Biochemist: The nanobody covers a patch of a DUF488 domain-containing protein made up of loop residues, helical surface and a strand histidine.

The target sequence is: MPSNKHSIDIAHVKDGHPPSGHAVLVDRLWPRGQRKDGAPWDEWLKAVAPTTELRKWYGHDLDKHDEFVRRYSMELEDGEPAEAFEHLRKLHQSGNLTLLTATKDLETSQAKVLAEMLS

The starting nanobody is: QVQLQESGGGLVQPGGSLRLSCAASGFTLSSGAVGWFRQAPGKEREFVAASDEELGVTNYADSVKGRFTISTDNAKNTVYLQMNSLNSGDTAVYYCAATVAHTLNVPTQRYYNYWGQGTQVTVSS

Predicted complex (target, then binder):
């Protein structure tokens, strides 16, 4: 299969630099203190975010990261989360995509998991 | 299967009113933005009205502002367009559209993932 020629990046919502390409917030909740008239994203795709139960269980505990990836991948297989993930795939096929999150540790975030699944 | 079904179009005299309805199935309209677009003969499809309830945004095209009102009934999973003081420039096929994501850019046509088949509105001259 031909590789996708468009980039996919992850960034924190307070990065300070304009995202390259289309910017999508992938958190379930609107970031605390973020005004809507200054938000750095084009879309808020809350349906793609992990369930609240999974997020609380994970707590960004590195010992749980492999299991988090497995469980999160299963959540993205059906229903609204699957449709939301397919939306991201279509965006990435049509242009550069930046996934934004308020999660401080990007490497253990859901945004990283999504970016790797789309690559 | 996501589907949007418009109804309420028809023939109306200048100065008259119509109410368009769009019922959604297969997803919940409040999950994203919802809007109305229209296409007149020989013209490109254009924005009419849209809203994103979660973000508290409602926007109207300048040509319809003050005459048209978008509203929703979440219990019926239905969006409406109340059109008053119609004139010949409002003659078009009207399309209901919905997004899978929330957006402040509700007039932006390319964000809309789902589209209805359209309903014809004709304002007699």

Numbering each chain sequentially, without an antibody scheme, what sits where?

Structural biologist: The binder's CDR2 lies against target W30, K36, W44 and K46. Its CDR3 follows the target from D42 to K46 and also reaches target H22, E83 and H87. Every structure and binding effect here is computed rather than measured.

Biochemist: Is Y111Q, in the binder's CDR3, an upgrade?

Structural biologist: Yes, a predicted upgrade. The tyrosine rests against target H22 and E43. Glutamine keeps the H22 contact and hydrogen-bonds to E43, so an amide may suit that carboxylate better than a ring does. Nearby, binder T103 trades its hydrogen bond to the target's D42 backbone for contact with E43. This variant becomes the baseline, the design that further substitutions build on.

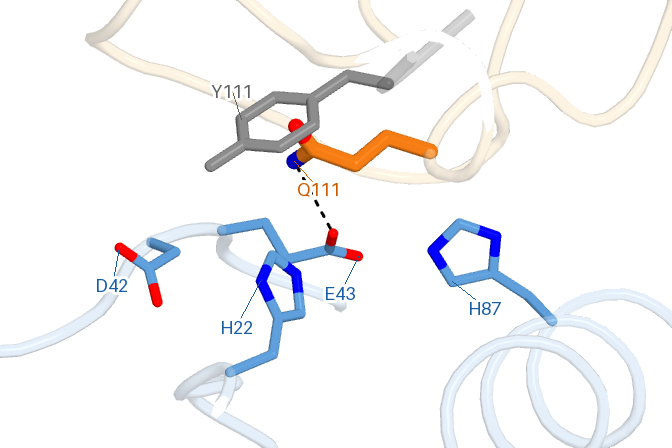
Y111Q beside target H22, D42, E43 and H87, with the old side chain gray, the new one orange and target residues blue. Here and below, any dashes link polar atoms that lie close in one sampled model; the text counts only contacts that most of the models share.

Biochemist: True or false: V100N, also in CDR3, makes the nanobody a weaker binder.

Structural biologist: True, it is predicted to be far weaker. Valine sits against target H87, whereas asparagine only grazes that residue and its surroundings. The two are similar in size, which suggests that the site prefers a nonpolar group.

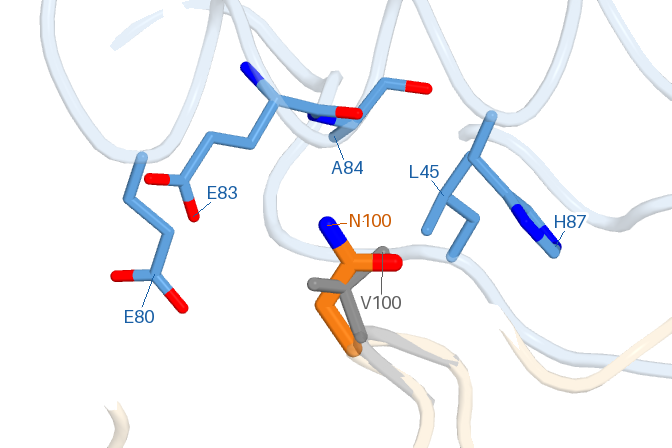
V100N among target L45, E80, E83, A84 and H87.

Biochemist: How does T99S/H102G in CDR3 stack up against the baseline?

Structural biologist: Far behind it in predicted binding. Glycine preserves the main-chain hydrogen bond to target W44, but lacks the ring that lies against target W44 and K46. Binder position 99 just brushes target H87 either way. The lost packing is a plausible cause, though the two substitutions can't be separated here.

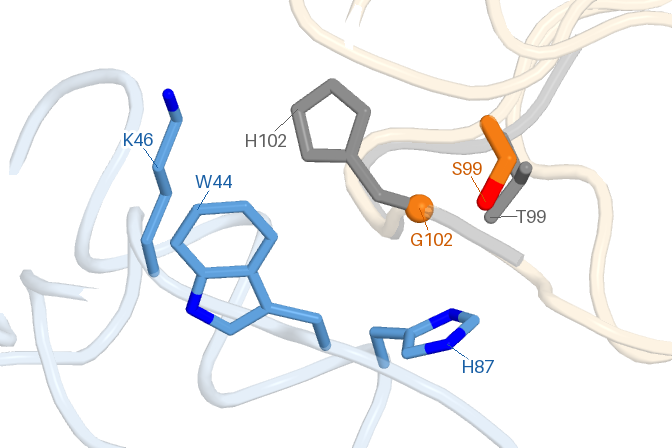
T99S/H102G with target W44, K46 and H87.

Biochemist: Does R110N/N113T, further along CDR3, strengthen or weaken the complex?

Structural biologist: It weakens the modelled complex. Binder R110 lies along target H22 and L91, while the shorter asparagine finds no lasting partner. Binder N113 both presses against and hydrogen-bonds to target H87, which threonine hardly reaches. Either loss could matter.

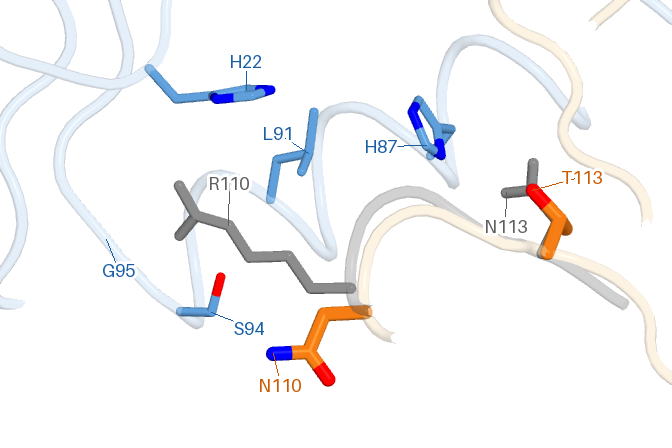
R110N/N113T near target H22, H87, L91 and S94.

Biochemist: Is A101Q in CDR3 an upgrade?

Structural biologist: No, a large predicted downgrade. Alanine fits against target E43 and H87 in the baseline. The glutamine variant can't be placed reliably, so its contacts are unknown. There may simply be too little room for a longer side chain.

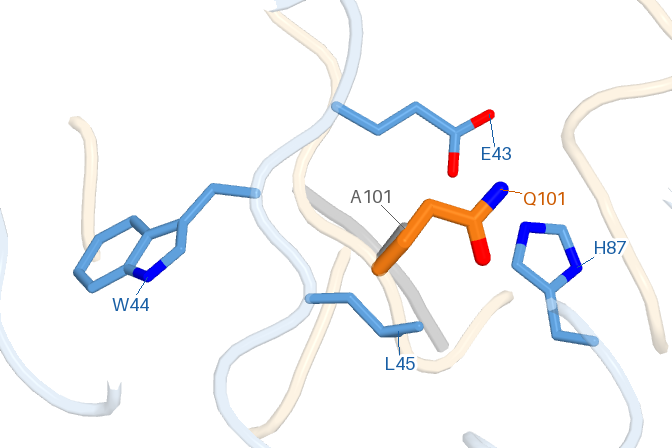
A101Q with target E43, W44, L45 and H87.

Biochemist: True or false: S31N/G56A, in CDR1 and CDR2 respectively, weakens binding.

Structural biologist: False; predicted binding barely shifts. Asparagine makes a hydrogen bond to target E80, which serine only skims. Binder position 56 stays at the fringe of target K36 with or without the methyl group. The baseline is unchanged.

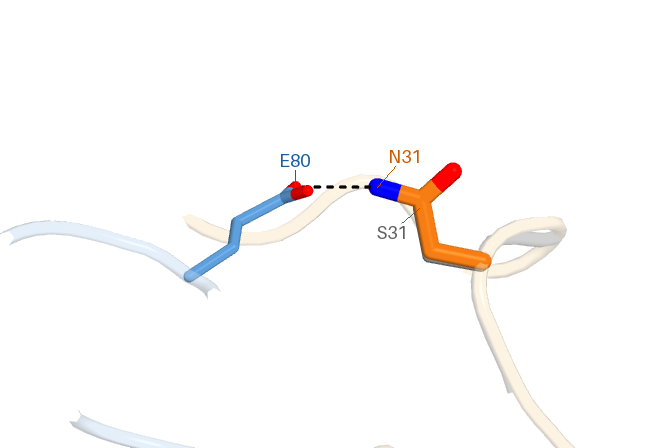
The S31N substitution of S31N/G56A, beside target E80.

Biochemist: How does S31N alone compare with the baseline?

Structural biologist: Roughly level in the predictions, so it isn't adopted here. The hydrogen bond to target E80 appears again. Polar groups give up bonds to water when they pair, which may cancel the benefit.

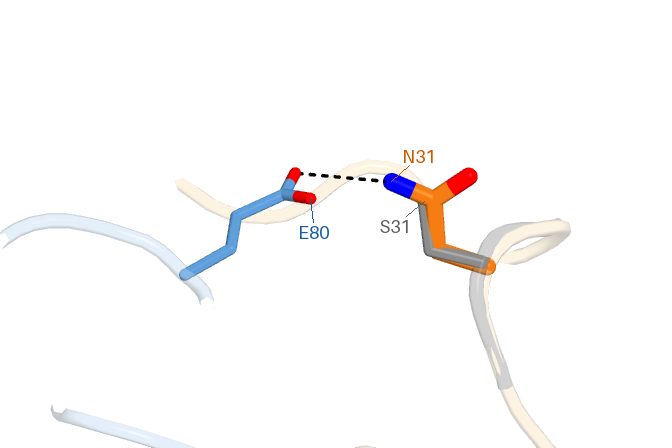
S31N alone, beside target E80.

Biochemist: Does N113H/Y114N, at the end of CDR3, strengthen or weaken the complex?

Structural biologist: It is predicted to weaken it. Histidine retains both the hydrogen bond and the packing with target H87. However, replacing binder Y114 removes a hydrogen bond to target E83, and binder T103 slips off target E43. That casts suspicion on Y114N without isolating it.

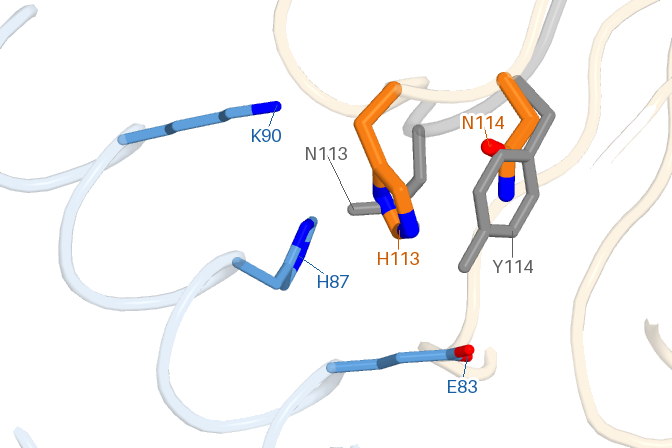
N113H/Y114N with target E83, H87 and K90.

Biochemist: Would N113V be an upgrade?

Structural biologist: No, a computed downgrade. Valine still leans on target H87, but its side chain cannot form asparagine's hydrogen bond. A polar partner for that histidine seems useful here, and a new contact between binder A101 and target L45 doesn't compensate.

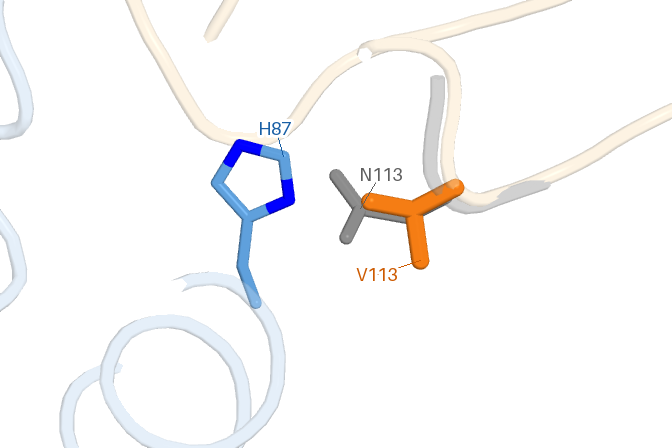
N113V beside target H87.

Biochemist: True or false: L55F/R110K, spanning CDR2 and CDR3, gives a weaker binder.

Structural biologist: True, as modelled. Phenylalanine still meets target W30 and W44 and rests against K36, but leucine's backbone hydrogen bond to K36 is gone. Lysine gives up arginine's packing on target H22 and L91, only grazing L91 and S94. Binder H102 also loses contact with target K46. Even conservative substitutions can disturb a fit, and either could be responsible.

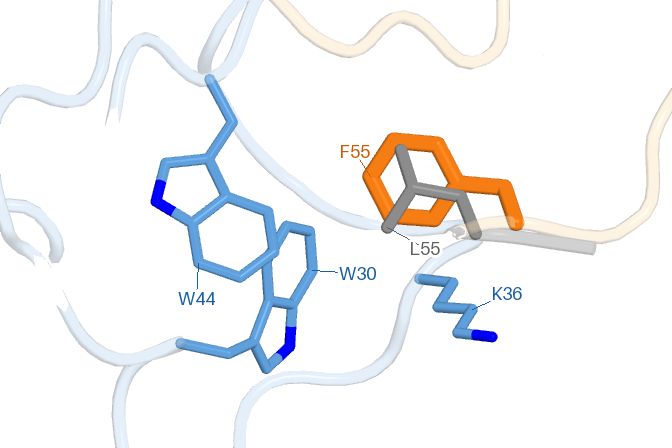
The L55F substitution of L55F/R110K, with target W30, K36 and W44.

Biochemist: Where does T99H stand against the baseline?

Structural biologist: Behind it on predicted binding. Like threonine, histidine makes little contact with the target. Elsewhere, binder H102, Q111 and N113 lose their packing against target K46, H22 and H87 respectively, although CDR1 gains hydrogen bonds to target E80. The bulkier ring may shift how CDR3 sits.

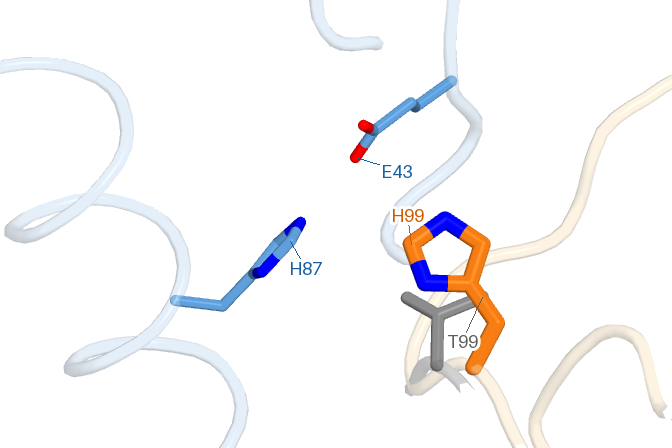
T99H near target E43 and H87.

Biochemist: Does V100T strengthen or weaken the complex?

Structural biologist: It greatly weakens the predicted complex. Threonine loses valine's contact with target H87 and merely brushes target L45 and A84. It has nearly valine's shape, with a hydroxyl replacing a methyl, so together with V100N this points to a need for nonpolar character.

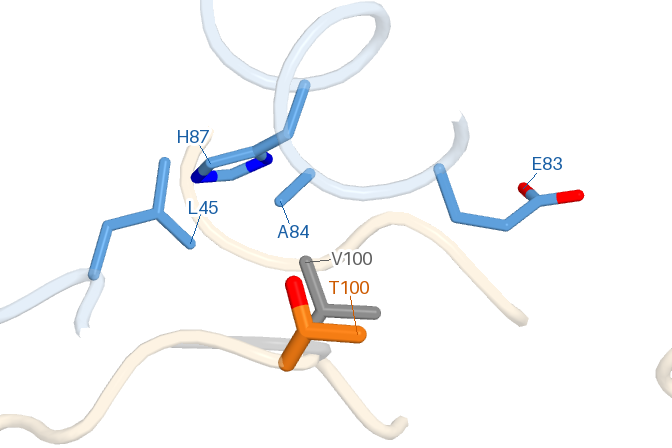
V100T among target L45, E83, A84 and H87.

Biochemist: Is L104V/Q111Y in CDR3 an upgrade?

Structural biologist: No, the prediction is a downgrade. Leucine reaches target W30 and K36 in the baseline, while the shorter valine scarcely meets K36. The restored tyrosine touches target H22 but lacks glutamine's hydrogen bond to E43. Since this undoes an earlier gain, I can't say what L104V itself costs.

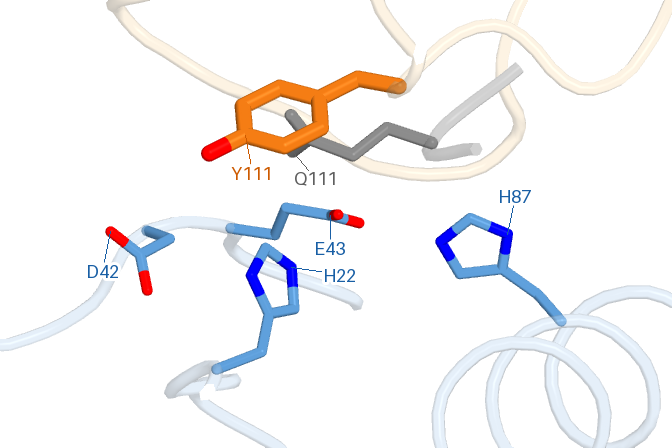
The Q111Y substitution of L104V/Q111Y, with target H22, D42, E43 and H87.

Biochemist: True or false: S31N/N113D weakens binding.

Structural biologist: False, predicted binding gets stronger, and both substitutions join the baseline. Binder N31 again hydrogen-bonds to target E80, and aspartate keeps asparagine's hydrogen bond and packing with target H87. S31N alone is neutral, so N113D probably supplies the gain. The contacts don't show why, but a carboxylate could be a better partner for histidine, especially if the ring is partly protonated.

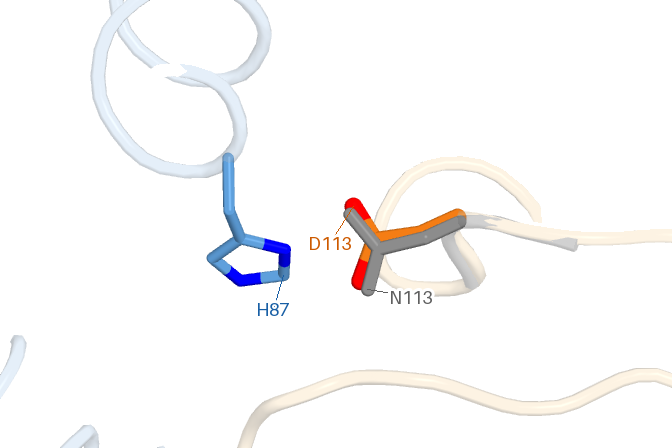
The N113D substitution of S31N/N113D, beside target H87.

Biochemist: How does Q111Y alone stack up against this new baseline?

Structural biologist: Behind it, by the predictions. Tyrosine lies against target H22, E43 and L91 and even hydrogen-bonds to H22, yet glutamine's hydrogen bond to E43 is lost. That particular bond appears to be worth more than the broader contact.

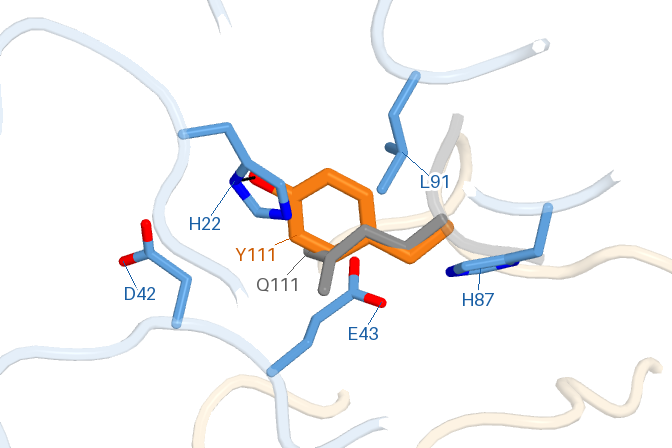
Q111Y with target H22, D42, E43, H87 and L91.

Biochemist: Does D113E/Y114R strengthen or weaken the complex?

Structural biologist: It weakens the computed complex. Glutamate still hydrogen-bonds to target H87 but no longer nestles against it. Arginine replaces tyrosine's hydrogen bond to target E83 with a salt bridge, and binder T103 loses contact with target E43. Perhaps the salt bridge can't repay the lost packing and the cost of ordering two flexible side chains.

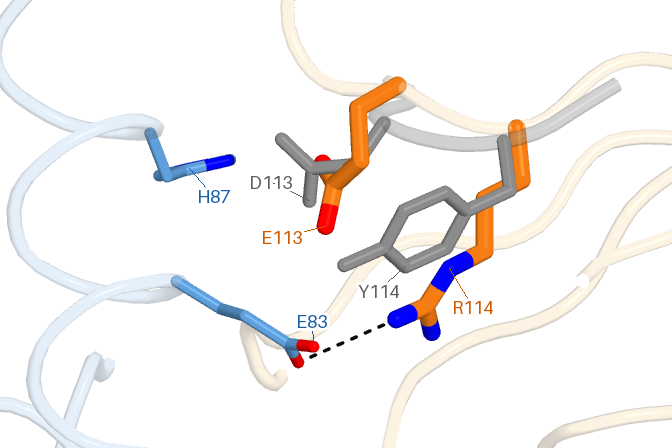
D113E/Y114R with target E83 and H87.

Biochemist: Does T99A count as an upgrade?

Structural biologist: No, it is a large predicted downgrade. Threonine only skims target H87 and alanine has no stable contact, so direct interactions explain little. But binder Q111 loses its hold on target H22 and E43, and binder T103 also leaves E43. With T99H, this suggests that threonine supports the shape of CDR3, which also means T99S may share the blame in T99S/H102G.

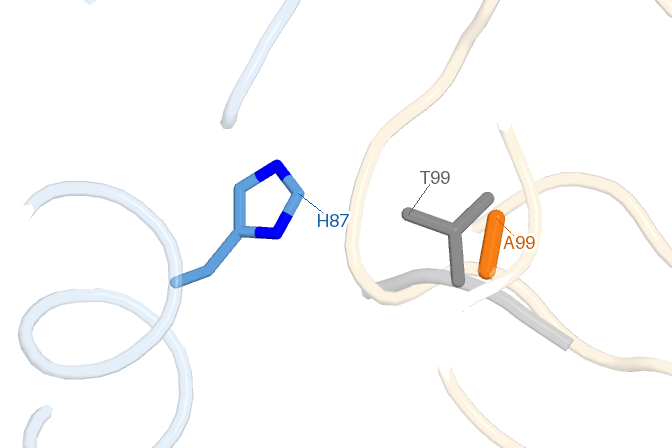
T99A near target H87.

Biochemist: True or false: V100Q/A101H makes a weaker binder.

Structural biologist: True, far weaker in the predictions. Valine and alanine sit against target H87 and E43 respectively, and with both replaced no dependable binding geometry emerges. Larger, more polar residues fare poorly at each position separately too, so both may contribute.

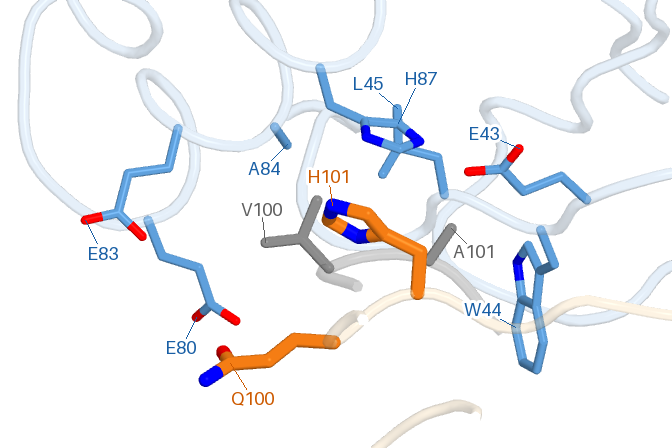
V100Q/A101H amid target E43, W44, L45, E80, E83, A84 and H87.

Biochemist: Which design comes out best overall?

Structural biologist: The one carrying S31N/Y111Q/N113D. It is predicted to bind far better than the starting nanobody, and its interface is modelled with confidence.

Its sequence is: QVQLQESGGGLVQPGGSLRLSCAASGFTLSNGAVGWFRQAPGKEREFVAASDEELGVTNYADSVKGRFTISTDNAKNTVYLQMNSLNSGDTAVYYCAATVAHTLNVPTQRQYDYWGQGTQVTVSS

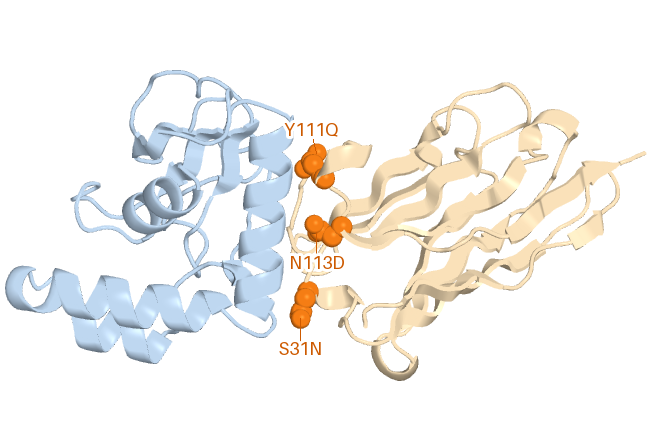
The whole final complex, with the target pale blue, the binder pale orange and the S31N/Y111Q/N113D side chains as orange spheres.

Biochemist: So what does this target want from a binder?

Structural biologist: The predictions favor a CDR3 with compact nonpolar residues, V100 and A101, against target H87 and E43. They also favor polar partners for those same target residues: an amide at binder 111 for E43, and a short carboxylate at binder 113 for H87. Binder T99 is worth keeping, apparently for loop shape.

The best design also retains binder H102 along target W44 and K46, binder L55 on the target's W30 and W44, binder L104 at target K36, binder Y114 at target E83, and binder R110. Those residues change only in paired substitutions, so their individual importance is less certain. The salt bridge from binder E54 to target K46 is untested, and binder N31 looks optional.

The predictions argue against polar residues at binder 100, bulk at 101, alanine or histidine at 99, tyrosine at 111 and valine at 113. They also caution against judging a substitution by one new hydrogen bond or salt bridge without checking what the rest of the loop gives up.